Q: The target is a PRC-barrel domain-containing protein from Euryarchaeota archaeon.

Target sequence: MPPITFSKDLLGRNVLDAASDVLGTLENIELDISTGHILSLCVKAAPDIDVEALPWPTGASGVVLVPLEAVEKVTSAIHLNV

Starting antibody Fv: VH: QVQLVQSGAEVKKPGSSVKVSCKASGGTFSRFVISWVRQAPGQGLEWMGWILASKGITNYAQKFQGRVIITADESSNTAYMELNSLKSEDTAVYYCAKPENSSGRSLLLALGKPLAIWGQGTMVTVSS VL: DIVLTQTPLSLPVSLGDQASISCRSSQSDLYYNPSKQLHWYLQKPGQSPKLLIYKASNRASGVPDRFSGSGSGTDFTLKISRVEAEDLGVYFCSQKNPLYEITFGAGTKLELK

The two are predicted to dock like this:
Amino acid sequence: MPPITFSKDLLGRNVLDAASDVLGTLENIELDISTGHILSLCVKAAPDIDVEALPWPTGASGVVLVPLEAVEKVTSAIHLNV
Amino acid sequence: QVQLVQSGAEVKKPGSSVKVSCKASGGTFSRFVISWVRQAPGQGLEWMGWILASKGITNYAQKFQGRVIITADESSNTAYMELNSLKSEDTAVYYCAKPENSSGRSLLLALGKPLAIWGQGTMVTVSS
Amino acid sequence: DIVLTQTPLSLPVSLGDQASISCRSSQSDLYYNPSKQLHWYLQKPGQSPKLLIYKASNRASGVPDRFSGSGSGTDFTLKISRVEAEDLGVYFCSQKNPLYEITFGAGTKLELK
């Protein structure tokens, strides 16, 4: 069986880039209601990260919308492939 | 100021491989993200992939997946692009290029910057 | 995949002319802002490409103010107010996707009539 988890168990996990540097923490997950597909991770960026320097859309107050295809694996942290 | 100096021109036969080097001077090589871009004669630019030098993390263009290997050697401050199973349409100038140095800690901040620093190019000719 | 369409592919000019080059990006989705990653490069004959404009409208260091970039969404324009001989060459737009994979336009050759 593929591994499964609940979205609430992911909230607050560190999001790490491919170099294992902390981008931020998972705050929410965005879905396409019409398809049920997960579209992006809403990541509250670490205080020293300028979200406007990232190529991804920004949400409110230091949040960046990380596309799902950027996720490589999920452990105790969420690991990006970039 | 960082400079990228590439290896010299090469003439190769179809079916062989080529390995182009890109030596960096200045800056902190372990933090560099280096892209490879090629240009066939009279044609446009074509991105092949990038590497994060410190960790050997790569991303390859789908067109070159399975044929290209990009590596980096921190001891010599040199990145390499190897292209296998060469065909005549692989005749091109091959460039290495990188963004401006990032003062930040994040790979993503480097990847988000344009390619500001370019090597001089390496002509690879594939002919029988 | 992003497709960048440049028009025209060839732009014959006289020195002193105004020149305008278009770059049209294929459809952006809700989770992508093309302006953040839309850049312009100039490749002069026999030289490596050089960064000219970054993030659609910002001139790179040392680029004369006769160069200006504009646009948003899917349509971007590079303008040269008065073409000089050193401006001749091929202009490329580029864009990175959300995974930092780079696409280049086919190029626009700015050349003398």
């Amino acid at each position: 069986m593929p591994p499964i988890t609940f979205s609430k168990d992911l909230l607050g996990r560190n999001v790490l880039d491919a170099a294992s540097d902390v981008l931020g923490t998972l705050e929410n997950i965005e879905l396409d209601i019409s398809t049920g597909h997960i579209l992006s991770l809403c990541v509250k960026a670490a205080p020293d990260i300028d979200v406007e320097a990232l190529p991804w859309p920004t949400g409110a107050s230091g949040v960046v919308l990380v596309p799902l295809e950027a996720v490589e694996k999920v452990t105790s942290a969420i690991h990006l492939n970039v | 100021q960082v400079q990228l100096v590439q290896s010299g021109a090469e003439v190769k036969k179809p079916g062989s491989s080529v390995k182009v080097s890109c030596k960096a001077s200045g800056g902190t090589f372990s933090r560099f993200v280096i892209s490879w871009v090629r240009q066939a004669p009279g044609q446009g630019l074509e991105w092949m992939g990038w590497i994060l030098a410190s960790k050997g993390i790569t991303n390859y263009a789908q067109k070159f997946q399975g044929r290209v290997i990009i590596t980096a050697d921190e001891s010599s401050n040199t990145a390499y692009m190897e292209l296998n199973s060469l065909k005549s349409e692989d005749t091109a100038v091959y460039y290495c290029a990188k963004p401006e140095n990032s003062s930040g800690r994040s790979l993503l901040l480097a990847l988000g910057k344009p390619l500001a620093i370019w090597g001089q190019g390496t002509m690879v000719t594939v002919s029988s | 995949d992003i497709v960048l369409t440049q028009t025209p592919l060839s732009l014959p000019v006289s020195l002193g002319d105004q020149a305008s080059i278009s770059c049209r990006s294929s459809q952006s989705d809700l989770y992508y802002n093309p302006s953040k990653q839309l850049h312009w490069y100039l490749q002069k004959p026999g030289q490596s490409p050089k960064l000219l404009i970054y993030k659609a409208s910002n001139r790179a260091s040392g680029v004369p103010d006769r160069f200006s970039g504009s646009g948003s969404g899917t349509d971007f324009t590079l303008k040269i107010s008065r073409v000089e001989a050193e401006d001749l060459g091929v202009y490329f737009c580029s864009q990175k996707n959300p995974l930092y994979e780079i696409t280049f336009g086919a190029g626009t050759k700015l050349e003398l009539k």

A: Every structure and binding outcome here is a computational prediction, not an assay result.

Q: Numbering each chain sequentially, does a design with VH K55Y, R105Y and L111Y plus VL Y100L retain, exceed or fall short of the starting design's binding?

A: It is predicted to fall far short. Originally, VH Arg105 forms a salt bridge with target Asp48, VH Lys55 rests against target Ala19, VH Leu111 grazes target Val82, and VL Tyr100 covers target Pro55 and Val82. The variant cannot be placed reliably, so losing the salt bridge is only one possible cause. The start remains the incumbent.

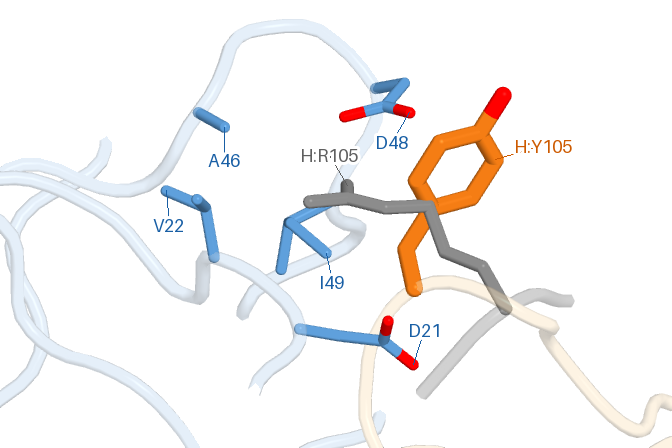
VH R105Y is shown near target Asp21, Val22 and Asp48, with the old side chain gray, the new one orange and target residues blue. Dashes in these pictures mark polar contacts in a single prediction; some don't hold up in repeat predictions, and the text doesn't count them.

Q: Does VH R105P with VH L108R improve or worsen binding?

A: It worsens predicted binding, and again the bound structure is uncertain. Proline removes the charge that pairs with target Asp48. VH Leu108 normally nestles among target Leu23, Leu54, Trp56 and Val82, a greasy patch that probably suits arginine poorly despite nearby target Asp17.

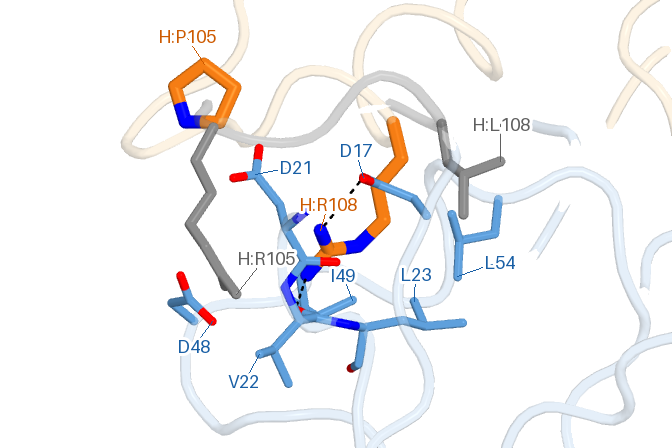
VH L108R and R105P appear with target Asp17, Leu23, Asp48 and Leu54.

Q: What does VL Y100F do to affinity?

A: It raises predicted affinity, and this design becomes the incumbent. The CDR-L3 ring keeps target Pro55 and Val82 and adds Trp56, suggesting that this nonpolar surface prefers a ring without the hydroxyl. Elsewhere, VL Tyr32 settles against target Pro55, while VH Arg105 loses its hydrogen bond to the target's Val22 backbone.

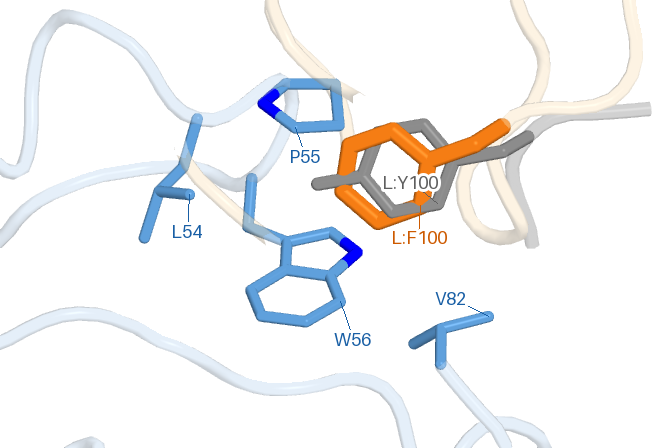
VL Y100F is shown with target Leu54, Pro55, Trp56 and Val82.

Q: Do VH G104K and N-terminal-to-it residues stay productive with VH L109N and VL K96L and P98F added, that is, do these substitutions leave binding intact?

A: Yes, and they improve it in the prediction, so all four carry forward. In CDR-H3, VH Lys104 brushes target Asp48, and VH Asn109 trades leucine's contact with target Ile49 for a hydrogen bond to the target's Asp50 backbone. VL Leu96 meets target Pro55, where lysine had no lasting contact. VL Phe98 keeps the backbone hydrogen bond to target Trp56 and adds target Pro67 and Glu69. Polar groups by the acidic loop and nonpolar ones by the prolines plausibly help, but no substitution earns the credit alone.

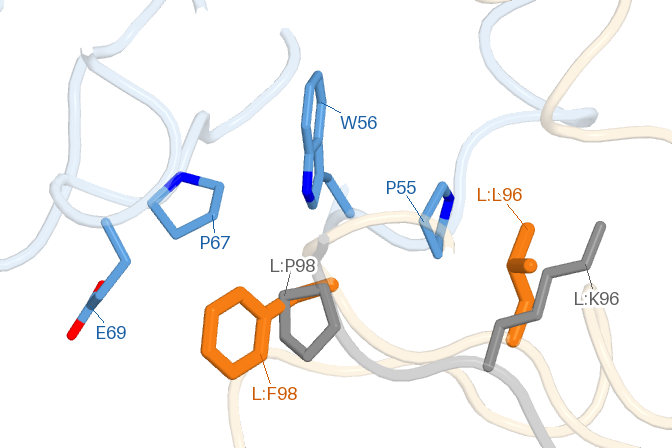
VL P98F and K96L appear with target Pro55, Trp56, Pro67 and Glu69.

Q: Is it correct that VL Y32F outperforms the incumbent?

A: No, predicted performance is on par, and tyrosine stays. VL Tyr32 only skims target Pro55 and Pro57, and phenylalanine skims just Pro57, so the hydroxyl seems to matter little.

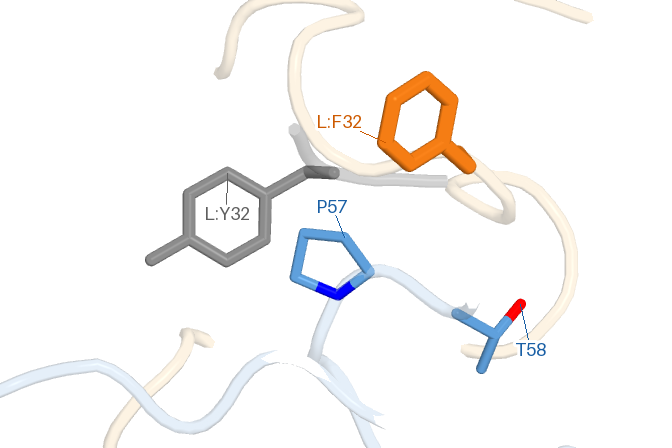
VL Y32F is shown near target Pro57 and Thr58, with the old binder laid onto the new pose.

Q: Is a design with VH L52F, K55T, K104H and G112D predicted to be an improvement?

A: No, a large step backward. VH Phe52 and His104 sit closer to target Ala19 and Asp48, respectively, but VH Thr55 loses lysine's hydrogen bond to the Ala19 backbone, and VH Asn109 loses its bond to target Asp50. VH Asp112 presses against target Ala53 and Leu54, where glycine made hardly any contact. A carboxylate against nonpolar residues on an acidic target may be costly.

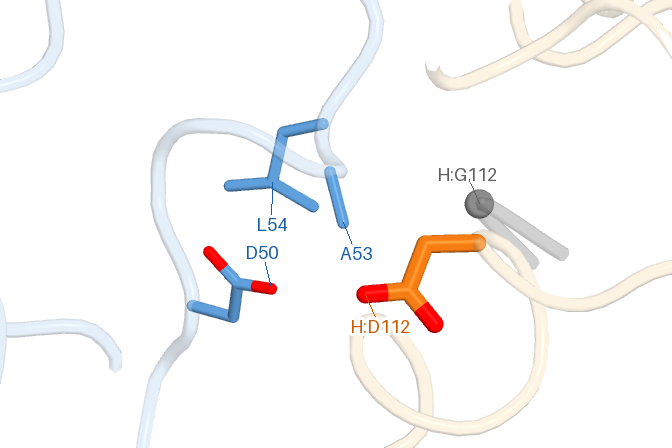
VH G112D appears with target Asp50, Ala53 and Leu54.

Q: Does VH L108Q with VL F100Y retain, exceed or fall short of the incumbent's binding?

A: It falls far short in the prediction. VH Gln108 hydrogen-bonds to the target's Val82 backbone but gives up leucine's contacts with target Leu23 and Trp56. VL Tyr100 loses target Leu54, and VL Leu96 leaves target Pro55. Both substitutions add polarity to the same hydrophobic patch, which probably explains the loss.

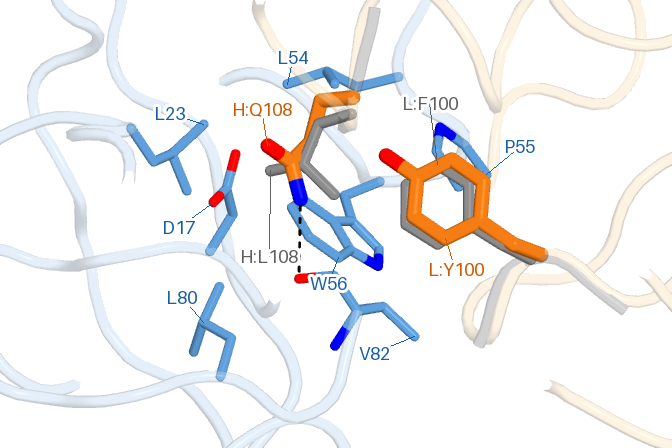
VH L108Q and VL F100Y are shown with target Leu23, Leu54, Trp56 and Val82.

Q: Do VH I57F and G112A with VL F98L and F100I improve or worsen binding?

A: They greatly worsen predicted binding. VH Phe57 exchanges target Ala19 for Asn81, and VH Ala112 stays marginal. VL Leu98 keeps its backbone bond to target Trp56 but loses Pro67 and Glu69, while VL Ile100 loses target Leu54 and Trp56. The smaller VL side chains may cover this surface less well than rings.

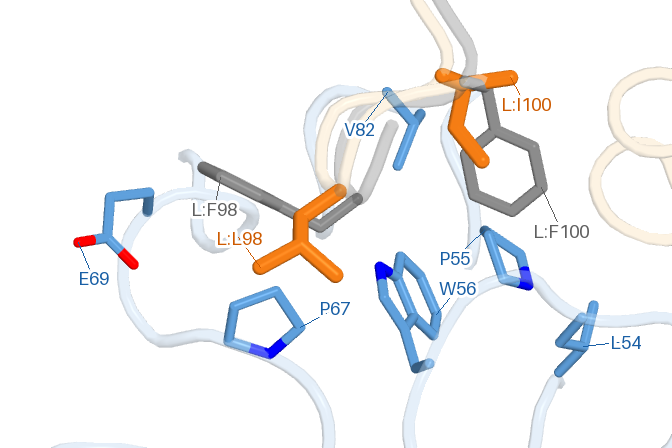
VL F98L and F100I appear with target Leu54, Trp56, Pro67 and Glu69.

Q: What does VH G56S with VL L99R do to affinity?

A: It raises predicted affinity, and both substitutions join the incumbent. The contacts do not explain why. VH position 56 has no stable target contact either way, and VL Arg99 merely grazes target Val82, whereas leucine lay against target Glu69 and Ala70. VL Lys36 also loses its hydrogen bond to the target's Leu54 backbone.

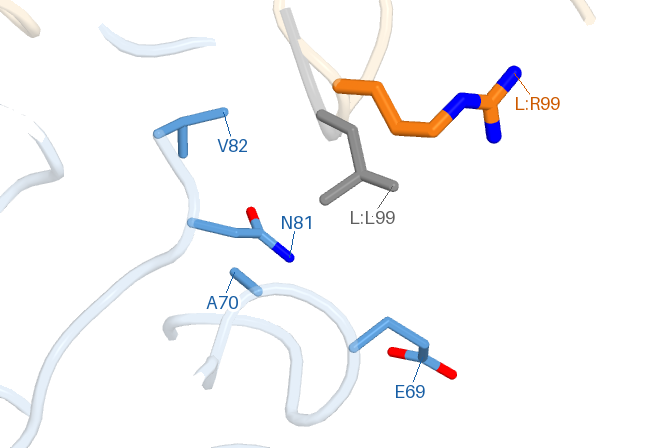
VL L99R is shown with target Glu69, Ala70, Asn81 and Val82.

Q: Does VH K104R leave binding intact?

A: Yes, predicted binding is essentially untouched, and lysine stays. Arginine gives up lysine's hydrogen bond to the target's Asp48 backbone, but VH Asn109 picks one up there, perhaps compensating.

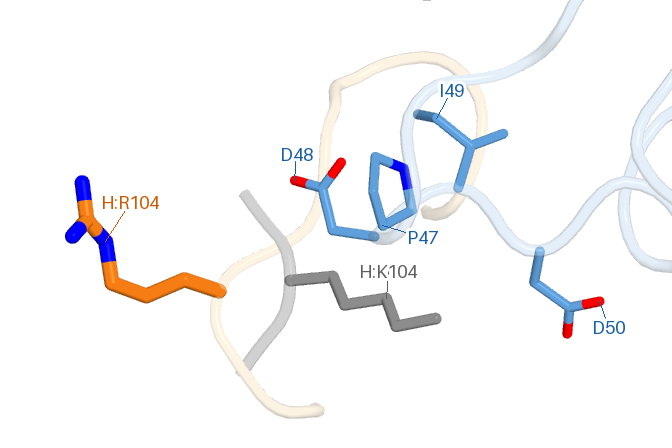
VH K104R appears with target Pro47, Asp48, Ile49 and Asp50.

Q: Is it correct that VH P99A and N109T with VL D29F and R99L outperform the incumbent?

A: No, the design is predicted to underperform. VH Thr109 loses asparagine's hydrogen bond to target Asp50 and scarcely reaches that residue. VL Leu99 returns to target Ala70, undoing part of an earlier favorable pair, so either change could contribute. VH position 99 and VL position 29 make no lasting target contact before or after.

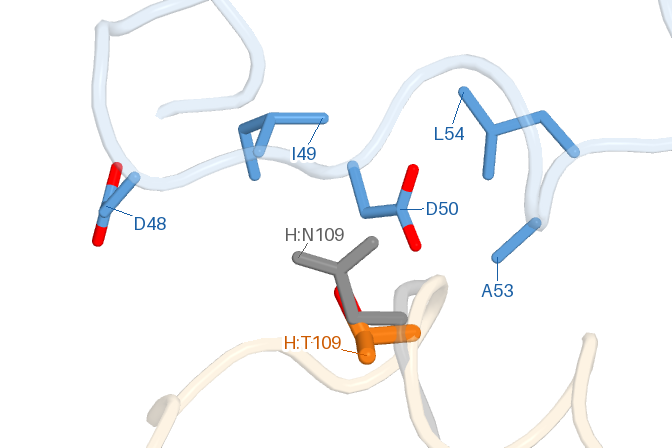
VH N109T is shown with target Asp48, Ile49 and Asp50.

Q: Are VH K104S and N109T with VL Y32F and Q37W predicted to be an improvement?

A: No, a large step backward. VL Trp37 spreads over target Ala53, Leu54 and Pro55 but lacks glutamine's hydrogen bond to the Ala53 backbone. VH Thr109 leaves target Asp50 for Ala53 and Leu54. VH Ser104 preserves the bond to target Asp48, and VL Phe32 gains target Pro55. However, VH Leu108 loses target Leu23 and Trp56, suggesting that the combination disturbs the hydrophobic center.

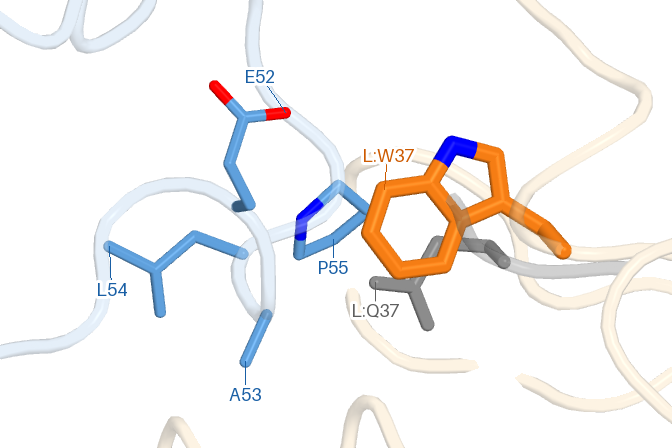
VL Q37W appears with target Glu52, Ala53, Leu54 and Pro55.

Q: Does VL Y31D retain, exceed or fall short of the incumbent's binding?

A: It retains predicted binding, and the incumbent stands. Aspartate loses tyrosine's hydrogen bond to target Glu30 and most of its contact with target Pro57, while VL Phe98 shifts from target Pro55, Trp56 and Pro57 toward Glu69. The tyrosine's contacts appear dispensable.

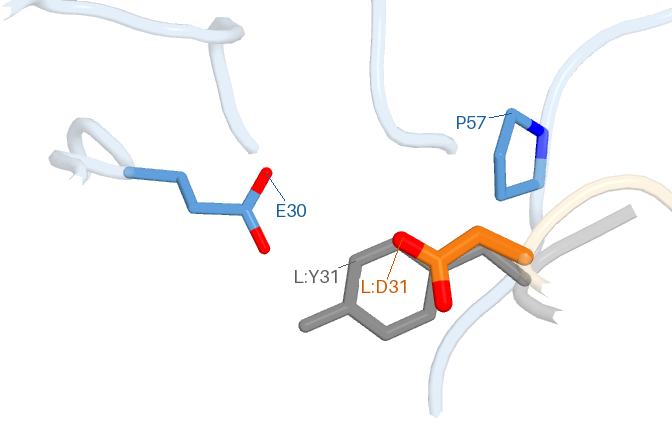
VL Y31D is shown with target Glu30 and Pro57.

Q: Does VL F98Y with VL F100L improve or worsen binding?

A: It sharply worsens predicted binding. VL Tyr98 keeps the backbone bond to target Trp56, but its ring moves from target Pro55, Trp56 and Pro57 to Pro67. VL Leu100 loses target Leu54 and Trp56. Uncovering that stretch from both positions is a likely cause.

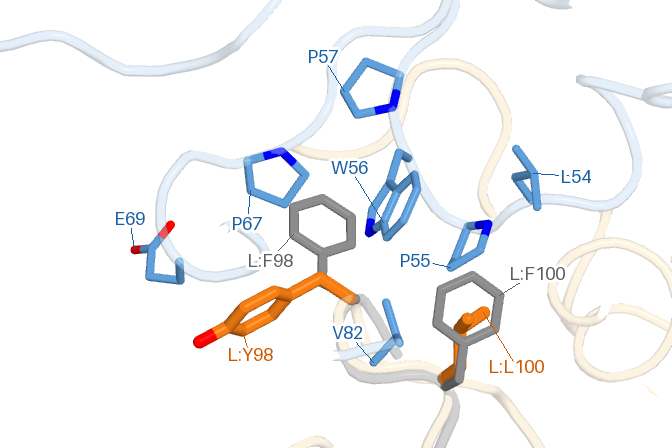
VL F98Y and F100L appear with target Leu54, Pro55, Trp56, Pro57 and Pro67.

Q: What do VH R105Y and G112P with VL K55N and F100Y do to affinity?

A: They lower predicted affinity greatly. VL Asn55 forfeits lysine's salt bridge with target Asp50, although VL Lys36 forms one instead. VL Tyr100 loses target Leu54 and Trp56, consistent with tyrosine's poorer showing earlier. VH Tyr105 stays peripheral, like the arginine, and VH Pro112 sits more closely against target Ala53. Elsewhere, VH Lys55 and Leu107 let go of target Ala19, so the damage may be distributed.

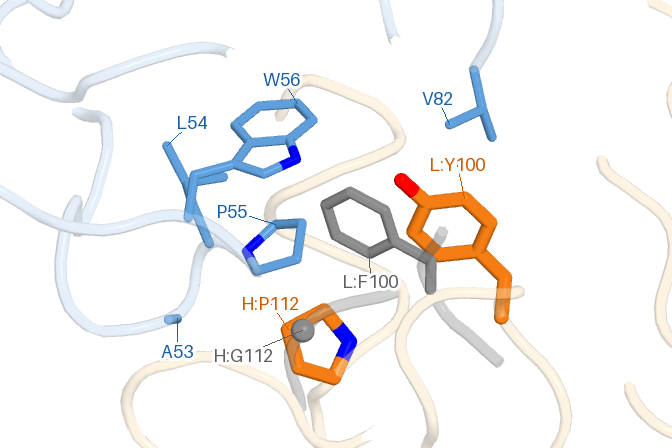
VL F100Y and VH G112P are shown with target Ala53, Leu54, Pro55, Trp56 and Val82.

Q: Does VH S106Y with VL Y32W, Q37S and F100L leave binding intact?

A: No, it severely impairs predicted binding. VH Tyr106 loses serine's faint contacts, and VL Ser37 lacks glutamine's bond to target Ala53. VL Leu100 keeps target Trp56 this time but again loses Leu54. VL Trp32 lands on target Pro55 and Trp56 as the VL Phe98 ring leaves them, so the rings may compete for that surface.

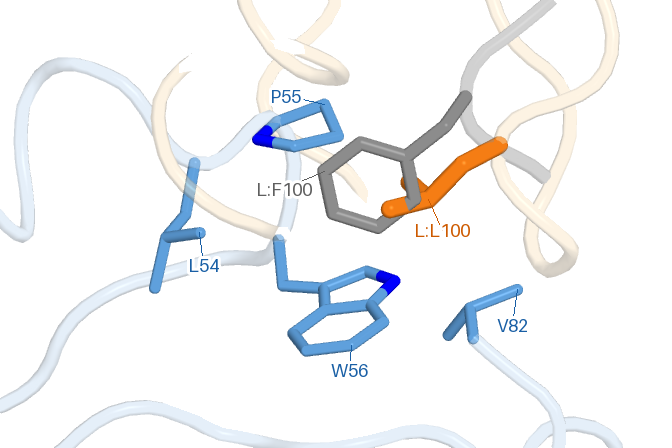
VL F100L appears with target Leu54, Pro55, Trp56 and Val82.

Q: Which design is best overall?

A: The one carrying VH G56S, G104K and L109N with VL K96L, P98F, L99R and Y100F. It is predicted to bind far better than the start, with a confidently modelled interface.

Final sequence: VH: QVQLVQSGAEVKKPGSSVKVSCKASGGTFSRFVISWVRQAPGQGLEWMGWILASKSITNYAQKFQGRVIITADESSNTAYMELNSLKSEDTAVYYCAKPENSSKRSLLNALGKPLAIWGQGTMVTVSS VL: DIVLTQTPLSLPVSLGDQASISCRSSQSDLYYNPSKQLHWYLQKPGQSPKLLIYKASNRASGVPDRFSGSGSGTDFTLKISRVEAEDLGVYFCSQLNFRFEITFGAGTKLELK

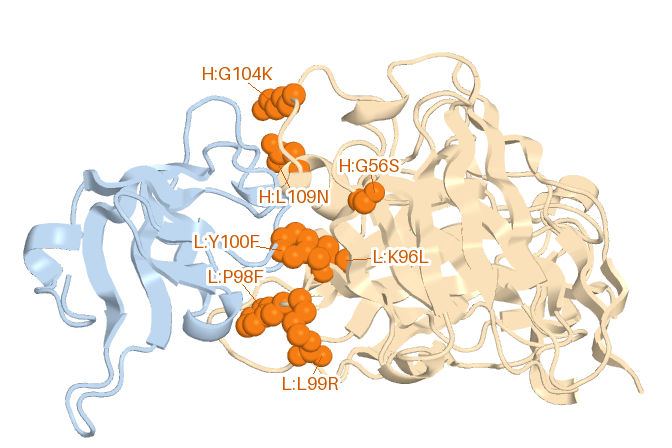
The whole final complex shows the target in pale blue and the binder in pale orange, with side chains that differ from the start as orange spheres.

Q: What does this target want from a binder?

A: The predictions favor nonpolar coverage of target Leu23, Leu54, Pro55, Trp56 and Val82. Phenylalanine at VL 100 has the clearest support, since it beats tyrosine as a lone substitution. VH Leu108, VL Leu96 and VL Phe98 complete that center, though their evidence comes from combined substitutions.

Around it, they favor hydrogen-bond donors and positive charge: VH Asn109 and VL Lys55 at target Asp50, VL Gln37 at target Ala53, and VH Lys55 at target Ala19. VH 104 accepts lysine or arginine, and VL 31 and 32 each tolerate the lone substitution tried. VH Ser56 and VL Arg99 are favored as a pair, for unclear reasons.

Judging mostly from combined substitutions, the things to avoid are polar residues at VH 108, tyrosine or aliphatic residues at VL 100, an acid at VH 112, and extra bulk that costs a hydrogen bond to the target's backbone.